Shaping a minibinder for a bacterial URO-D domain protein

A loop tryptophan is the most distinctive residue of this site, sitting near a row of largely hydrophobic strands with several arginines around them. The target is a uroporphyrinogen decarboxylase (URO-D) domain-containing protein from a Planctomycetaceae bacterium, and the sequence may be just one domain of it. The binder has 86 residues. All structures here are models, and every verdict on binding is a prediction drawn from them, with nothing measured.

Target sequence: MVDGVHEMGAWVRLHICGNTRPILEGMGRLGADIVDLDSLAPLDEARRAVDPGQVLLGNIAPVRVLRDGTPESVREAIAECHRQAGPRYIVGAGCEVPRETPPENLRALTEYARSVRPVATANC

Starting binder: RLRIRIELDGEEFDVDDFETLLEISNNFLDKNGKEREAILEHLEAVINGKTVYLSVLRIYDGNTVPVSAIMRDKNGKFQPIIAEVQ

Predicted complex (target, then binder):
């Protein structure tokens, strides 16, 4: 089930709600420039299933990690997402950000995103 | 500035009607190996007594800034919207 394909000039963003793990290869075949993933789809599986040129976006769990975690656990989780996704990756949360998310957890995520450079790896 | 038209109930809103919960400034590598900047925002509003979530992505692409907006309700259901850049 496709939740949205959004044109943004020359870029296409595809986002599908829920557990998209069984359809990752199909999402790759749609040819979107940005594949925006919910937290249930592992980024390393997505990276392998989609085209190497497609950019992955996501996918920190909004409740378990972002709201209920700590700044350290948020940093660890997003660093793992980045490692799994490779350099063609945009840091993001899942579908939403809970209002009750501690400000220090949000800062951990935004500081990570601002402080790191794309990791150029030959295996992508 | 992004103006967002929401077709639910026929009302128009702009991004300033939403509260920004998180803004993430990113650098990423595009398909051609070029480093680019993107800004992702997660926003929230209460519309007609219901909480809705808006996700806005801006990508800096030379002289243009392509923008995508996706809205969902609290149950994760996609809400169709029209986004116009002004």
């Amino acid at each position: 089930m496709v939740d949205g394909v959004h044109e943004m000039g020359a870029w296409v963003r595809l986002h599908i709600c829920g557990n998209t793990r069984p359809i990752l290869e199909g999402m790759g075949r749609l040819g979107a420039d940005i594949v925006d993933l919910d937290s249930l789809a592992p980024l390393d599986e997505a990276r392998r299933a989609v085209d190497p040129g497609q950019v992955l976006l996501g996918n920190i769990a909004p409740v378990r990690v972002l709201r209920d975690g700590t700044p350290e656990s948020v940093r660890e989780a997003i660093a793992e997402c980045h490692r799994q996704a490779g350099p063609r990756y945009i840091v993001g949360a899942g579908c939403e950000v809970p209002r009750e998310t501690p400000p220090e957890n949000l800062r951990a995520l935004t500081e990570y995103a601002r402080s790191v450079r794309p990791v150029a790896t030959a295996n992508c | 500035r992004l103006r967002i038209r929401i077709e639910l109930d026929g009302e128009e809103f702009d991004v300033d009607d939403f509260e920004t919960l998180l803004e993430i400034s990113n650098n990423f590598l595009d398909k051609n190996g070029k480093e680019r900047e993107a800004i992702l925002e997660h926003l929230e509003a209460v519309i007609n007594g219901k909480t809705v979530y808006l996700s806005v992505l801006r990508i800096y692409d030379g002289n243009t800034v392509p923008v995508s907006a996706i809205m969902r309700d609290k149950n994760g259901k996609f809400q169709p919207i029209i986004a116009e850049v002004q």

The binder initially meets the target mostly through strands 3, 4 and 5. Each new design is built on, and compared with, the best one so far, which I call the working design. Substitutions are always in the binder, and target residues are identified as such.

Design 1. E19→K + E44→K + R72→F + F78→I ranks far lower than the starting binder. E19 and E44 both form salt bridges with target R99, whereas R72 and F78 have no consistent contacts in the starting model. The variant cannot be placed reliably, so its contacts are unknown. Putting two lysines where acids face an arginine is the likeliest problem.

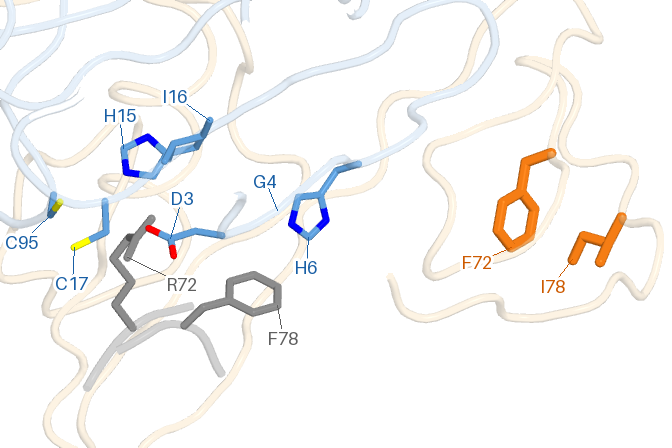
F78→I and R72→F overlaid on the earlier pose near target H15, C17 and C95, with old side chains gray, new ones orange and target residues blue. Dashes in these pictures mark polar contacts in a single prediction; only those that persist from model to model count as bonds in the text.

Design 2. I24→T + H42→K + P66→F + I70→Q scores about level with the starting binder. T24 trades target V91 for T110, and K42 gives up target A93 but hydrogen-bonds to the backbone of target G94. On strand 6, F66 spreads over target W11, V12, R13 and I34, while Q70 reaches target C17. The added contacts bring no net gain.

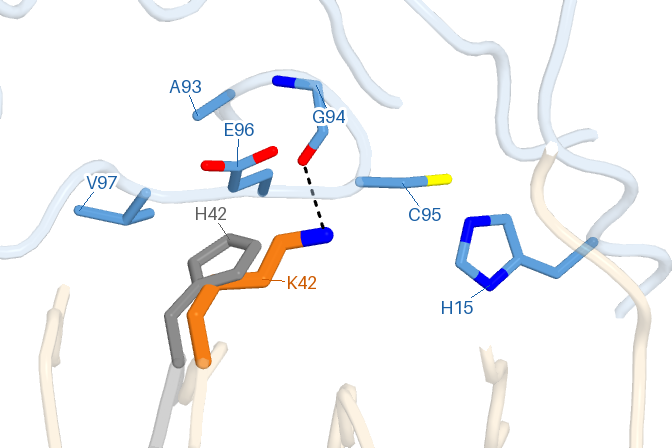
H42→K beside target A93, G94 and V97.

Design 3. S25→E + H42→Y + I70→F ranks higher and becomes the working design. S25 only grazes target R114, but the longer, charged E25 forms a salt bridge with it. Y42 keeps the histidine's contacts with target A93 and V97 and adds a hydrogen bond to the A93 backbone. F70 lays a ring against target H15 and C17, where isoleucine made no lasting contact. All three look helpful, and their shares cannot be separated.

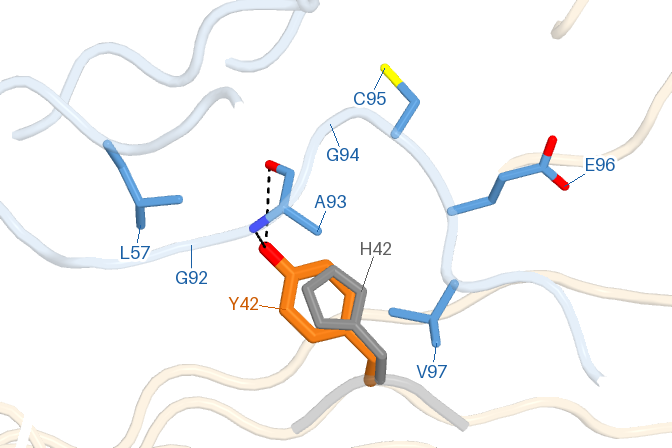
H42→Y among target G92, A93 and V97.

Design 4. K31→R + L40→R + Y42→F + L57→F is predicted to bind far worse. R31 pairs with target D33 and F57 gains neighbors, but R40 replaces a hydrophobic contact against target L57 with a positive charge close to target R13. F42, lacking the hydroxyl, loses the hydrogen bond to target A93 and the ring's contacts too. Binder S55 also loses its bonds to target R13. Charge repulsion and lost hydrogen bonds plausibly outweigh the gains.

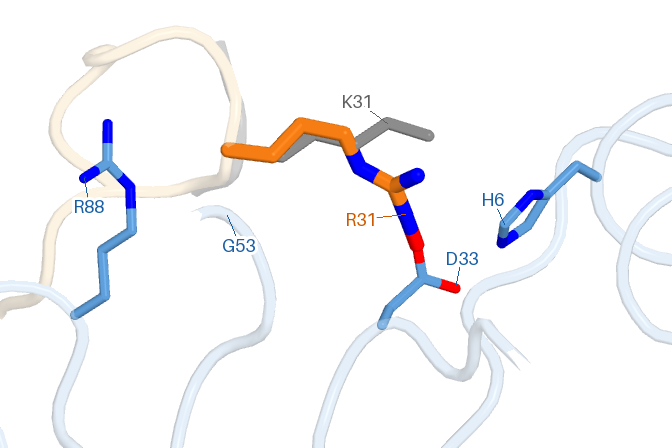
K31→R near target D33, G53 and R88.

Design 5. L22→A + I24→T + N27→V leaves the ranking essentially unchanged. A22 still touches target V97 but no longer L106, T24 again shifts from target V91 to T110, and V27 settles against target P118. This stretch of strand 3 seems able to get by with less hydrophobic bulk. The working design stays.

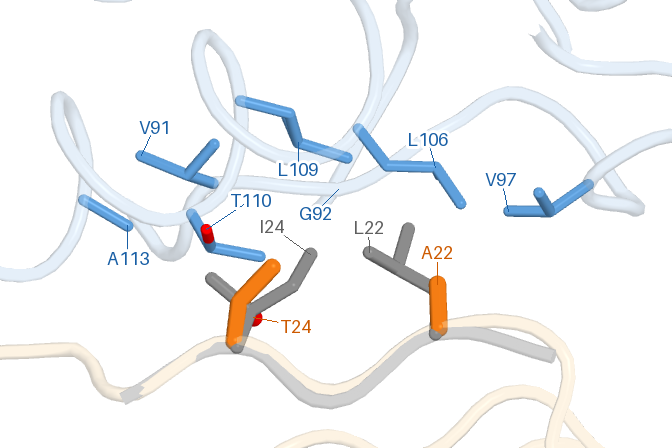
I24→T and L22→A facing target V91, V97, L106, L109 and T110.

Design 6. R1→G + N27→F + I47→V + P66→L scores above the working design and takes its place. Positions 1 and 47 make no regular contact before or after. F27 rests against target R117, whose long side chain offers a ring a good surface, whereas N27 only brushed target Y89 and P118. L66 keeps proline's contacts with target W11 and R13 and adds a backbone hydrogen bond to R13. Leucine has the backbone NH that proline lacks, which may help, though no substitution is tested alone.

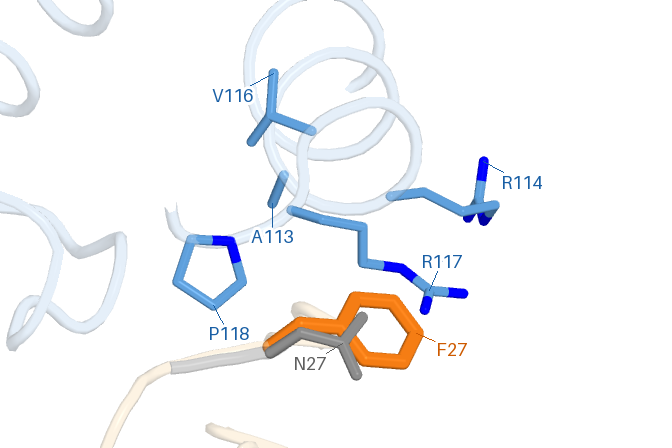
N27→F alongside target R114, R117 and P118.

Design 7. With F13→Y + E35→P + F78→L, predicted binding is about the same. Position 13 stays out of the interface. P35 gives up the salt bridge to target R117 and the contact with P118, touching target A120 instead. F78 by now lies against target C17, C95 and E96, and leucine keeps both cysteines. Neither the E35 salt bridge nor the ring at 78 appears essential.

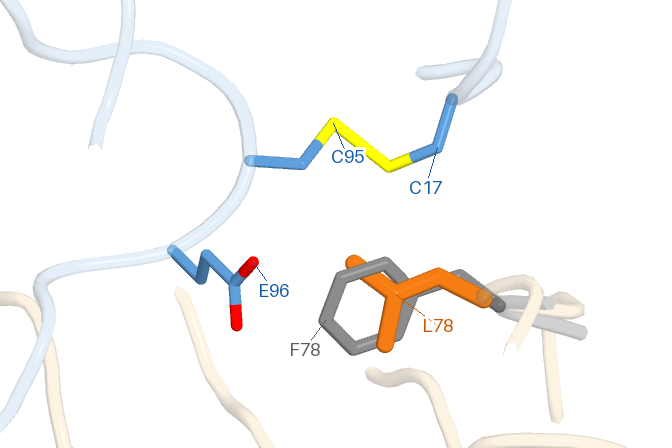
F78→L next to target C17, C95 and E96.

Design 8. E25→D + G33→K + L40→A + D61→Y scores far below the working design, and the model finds no dependable binding arrangement. Aspartate shortens the reach toward target R114, alanine removes most of the side chain that meets target L57, and tyrosine replaces a hydrogen-bond partner of target W11. K33 adds positive charge where glycine skims target R88. Any of these could contribute.

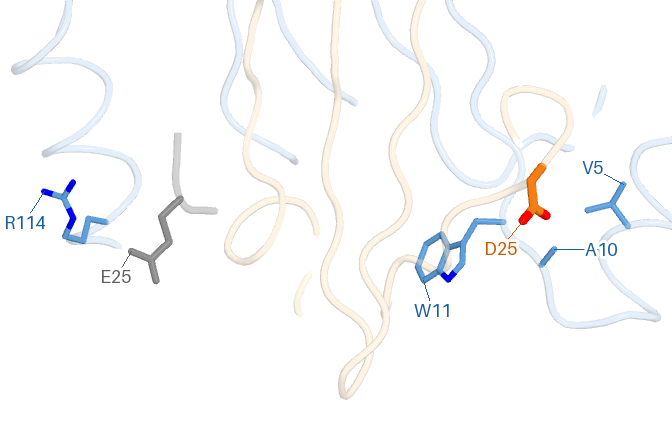
E25→D superimposed on the earlier pose, with target R114 and W11 drawn.

Design 9. I24→T + K31→R + E44→T + D61→Y ranks alongside the working design. T24 makes its usual shift toward target T110, and R31 preserves the salt bridge that K31 now makes with target D33. T44 loses the salt bridge to target R99 and Y61 loses the hydrogen bond to target W11, at no evident net cost. That makes K31→R and D61→Y unlikely to explain designs 4 and 8 by themselves.

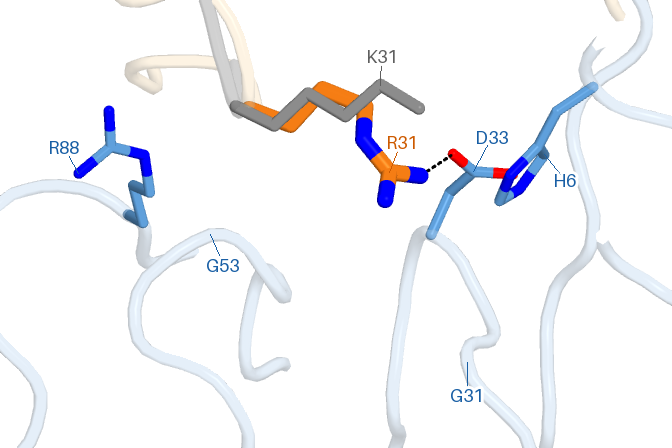
K31→R with target D33, G53 and R88.

Design 10. F28→L + L29→F + V56→Y + I59→A ranks far lower, with no trustworthy placement on the target. In the working design, F28 spans target W11, V55 and I90, and I59 also leans on that tryptophan. L29 fits against target P87 and P118, while V56 only skims target R13. Shrinking two partners of the tryptophan probably hurts, although the larger rings at 29 and 56 may also fit poorly.

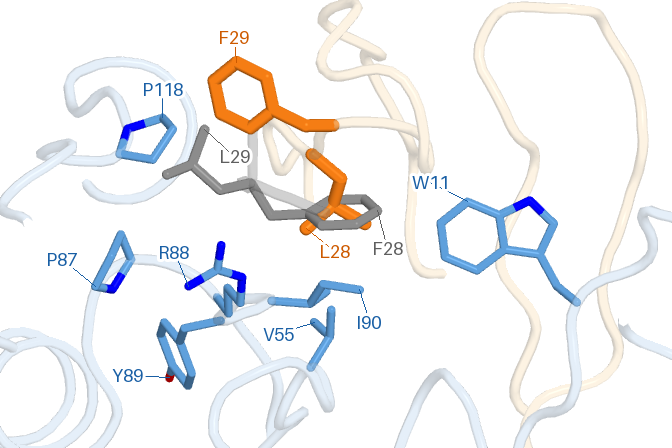
F28→L and L29→F laid over the earlier pose, near target W11, V55, P87, I90 and P118.

Design 11. E25→R + F27→W + L40→W is predicted to bind about as well as the working design. R25 loses the salt bridge to target R114, and W27 stays on target R117. W40 keeps target L57 and extends to G92 and A93, while binder Y42 moves its hydrogen bond from target A93 to the C95 backbone. Position 40 evidently has room for a large ring. Either its extra contact offsets the lost salt bridge, or that bridge matters little.

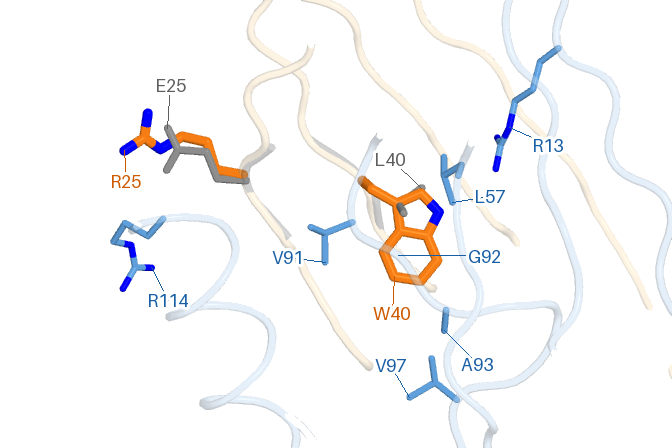
L40→W and E25→R with target L57, G92, A93 and R114.

Design 12. For L21→Y + R36→Y + S55→Y + L57→W, the prediction is far worse binding, and the complex is too uncertain to read. Beforehand, L21 touches target V97, R36 grazes target W11, and binder L57 sits on target I90. S55 hydrogen-bonds to target R13 through both backbone and side chain. Large rings at 55 and 57 may crowd the spot where strand 5 approaches the target closely.

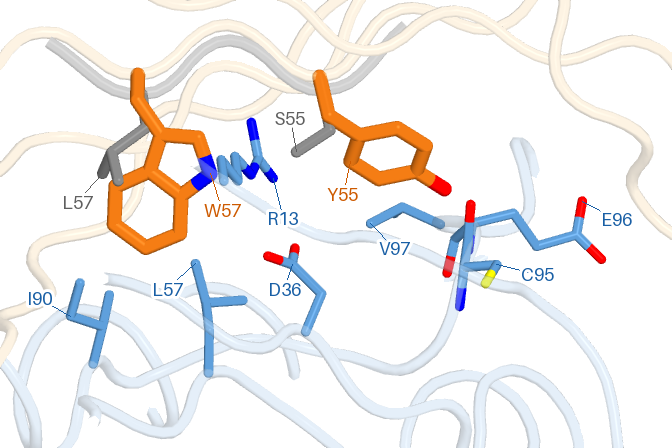
L57→W and S55→Y placed on the earlier pose, near target R13, L57 and I90.

Design 13. E25→V + Y60→K + F70→L falls far below the working design and yields no credible complex. Valine cannot pair with target R114, but design 11 tolerates losing that bridge. Y60 has no stable target contact to lose, so any effect there may be indirect. Removing the F70 ring from target H15 and C17 is a suspect, although the starting binder docks with isoleucine there. The contacts do not fully explain so large a drop.

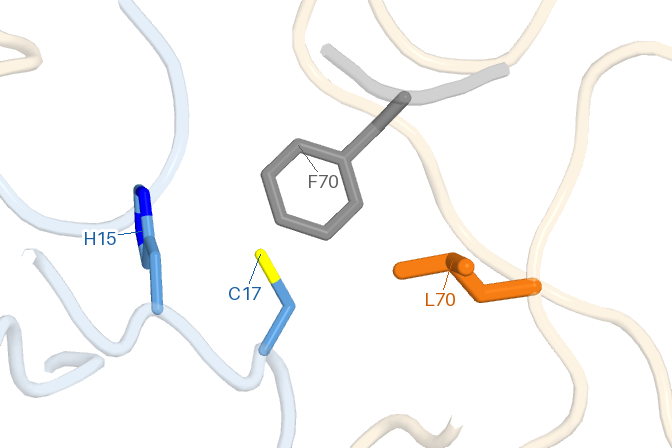
F70→L overlaid on the earlier pose beside target H15 and C17.

Design 14. I24→M + E44→S + L66→T scores roughly even with the working design. M24 keeps target V91 and L109 and adds G92 and T110. S44 replaces the salt bridge to target R99 with a hydrogen bond. T66 leaves target W11 but still touches and hydrogen-bonds to target R13. These positions seem to accept some variety, and nothing is carried forward.

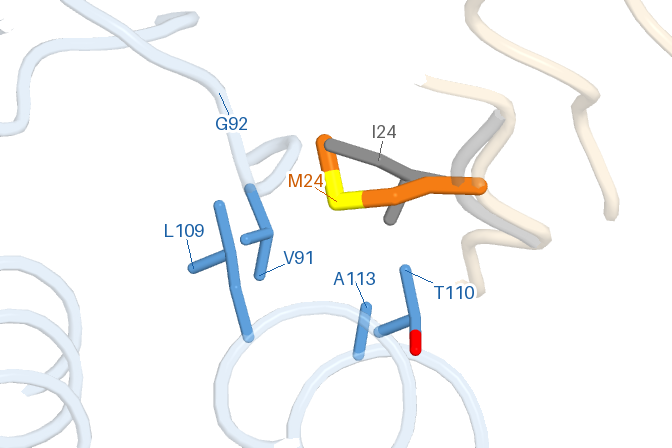
I24→M among target V91, G92, L109 and T110.

Design 15. F28→V + L40→I + S55→I is predicted to bind far worse, with no convincing docked structure. Valine is probably too short to span target W11, V55 and I90 as F28 does. I40 changes the shape presented to target L57, and I55 removes a hydroxyl that bonds to target R13. Positions 28 and 55 each figure in an earlier large drop, which strengthens the suspicion on both.

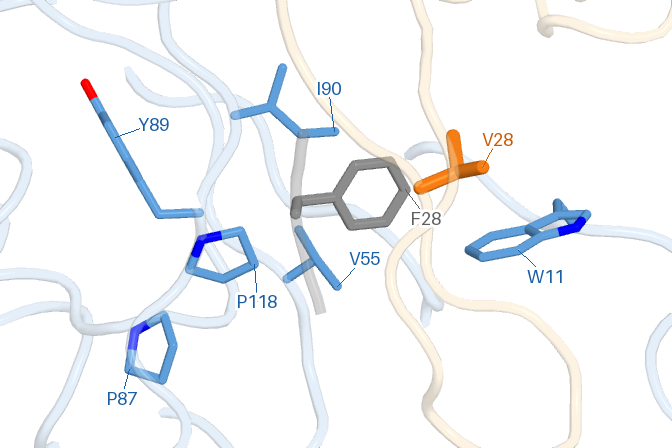
F28→V superimposed on the earlier pose, facing target W11, V55 and I90.

Design 16. N26→M + Y42→Q + S55→D ranks far lower. M26 keeps target I90 and V91 and adds A113, but loses asparagine's hydrogen bond to the V91 backbone. Q42 retains target V97 while losing both the contact and the hydrogen bond with A93. D55 might seem a natural partner for target R13, yet it disengages. Hydrogen bonds disappear on three neighboring binder strands, which likely explains the result.

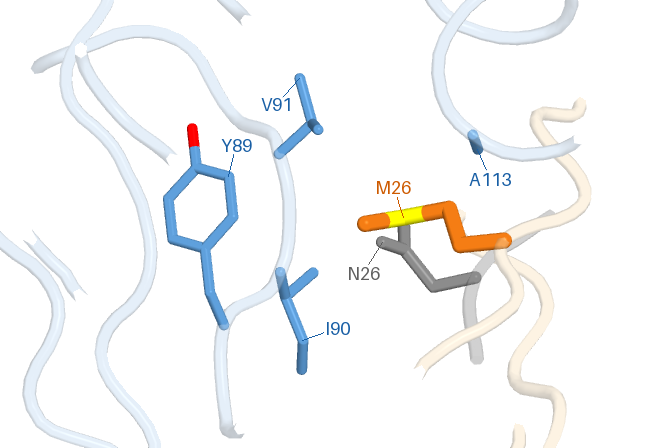
N26→M beside target I90, V91 and A113.

Design 17. L21→N + F28→Y + L40→P scores below the working design. N21 stays on target V97 and adds a hydrogen bond to its backbone. Y28 keeps target V55 and I90 but loses W11, as does binder L66. P40 moves from target L57 to I90, and binder L57 leaves I90 for target R13 and L57. Reduced contact with the tryptophan and a proline within a strand are both plausible costs.

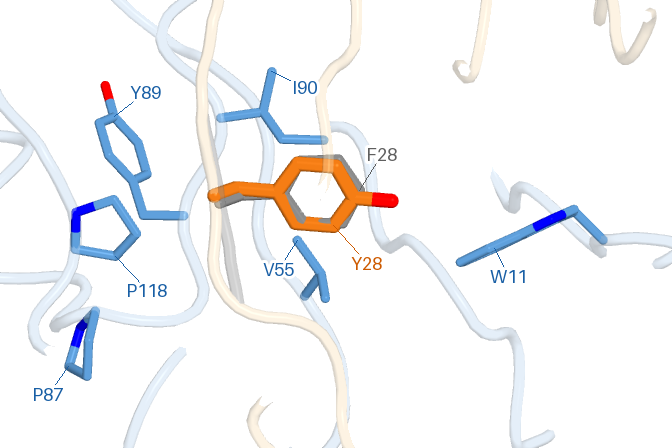
F28→Y near target W11, V55 and I90.

Design 18. L22→P + E25→Y + F70→R ranks far lower, and its position on the target is unresolved. L22 normally meets target V97 and L106, but alanine is tolerated there, so proline's effect on the strand backbone is a better suspect than lost bulk. Y25 cannot form the salt bridge to target R114. R70 puts a charge where the ring covered target H15 and C17, making this a second large drop that involves F70.

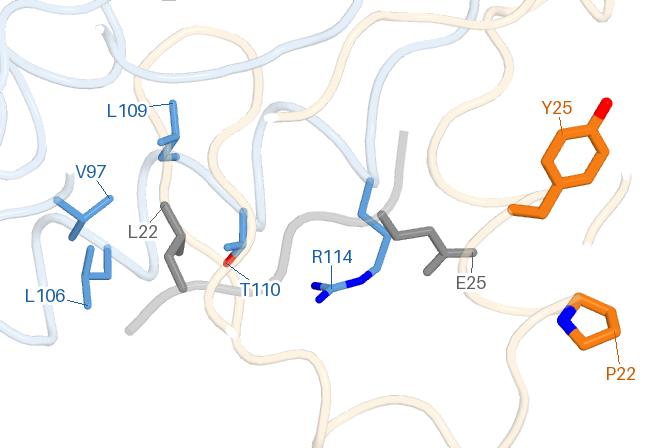
L22→P and E25→Y laid over the earlier pose, near target V97, L106 and R114.

Design 19. L22→G + E23→V + F27→V scores much the same as the working design. G22 loses target V97 and hardly reaches L106, while position 23 only brushes target T110 either way. V27 touches target R117 and P118. Neither a side chain at 22 nor a ring at 27 seems required, so the gain in design 6 cannot simply be assigned to phenylalanine.

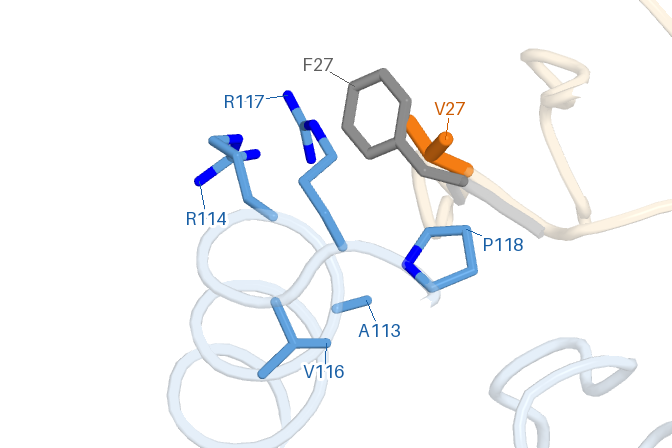
F27→V against target R117 and P118.

The best overall is design 6, which ranks far higher than the starting binder and has a confidently modeled interface. It carries S25→E + H42→Y + I70→F from design 3, together with its own R1→G + N27→F + I47→V + P66→L.

Final binder: GLRIRIELDGEEFDVDDFETLLEIENFFLDKNGKEREAILEYLEAVVNGKTVYLSVLRIYDGNTVLVSAFMRDKNGKFQPIIAEVQ

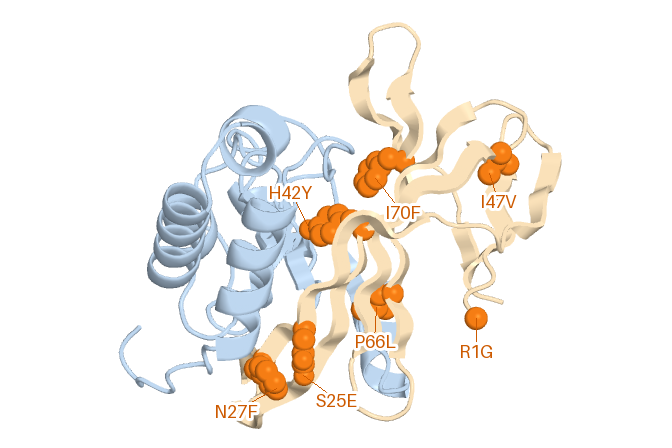
The final complex, with the target pale blue, the binder pale orange and side chains that differ from the start as orange spheres.

So what does this target want? Since substitutions always come in groups, the following is inferred from patterns. The predictions favor a hydrophobic center, with F28 spanning target W11, V55 and I90, binder I59 beside the tryptophan, and binder L57 on target I90. Leucine or tryptophan at 40 covers target L57, and phenylalanine at 70 covers target H15 and C17.

Around that center they favor well-placed hydrogen bonds: N26 to the backbone of target V91, Y42 to the backbone of target A93 or C95, and a small S55 to target R13. Leucine or threonine at 66 also bonds to that arginine. Acids at 19, 25, 35 and 44 complement target R99, R114 and R117, although the last three can each be replaced in some combination without a net loss. Positions 22, 24 and 27 accept a range of sizes.

The predictions argue against lysines facing target R99, arginine at 40 near target R13, larger rings at binder position 57, and proline at 22 or 40. Above all, they favor leaving F28, Y42, S55 and F70 in place, since every design that replaces one of them ranks lower.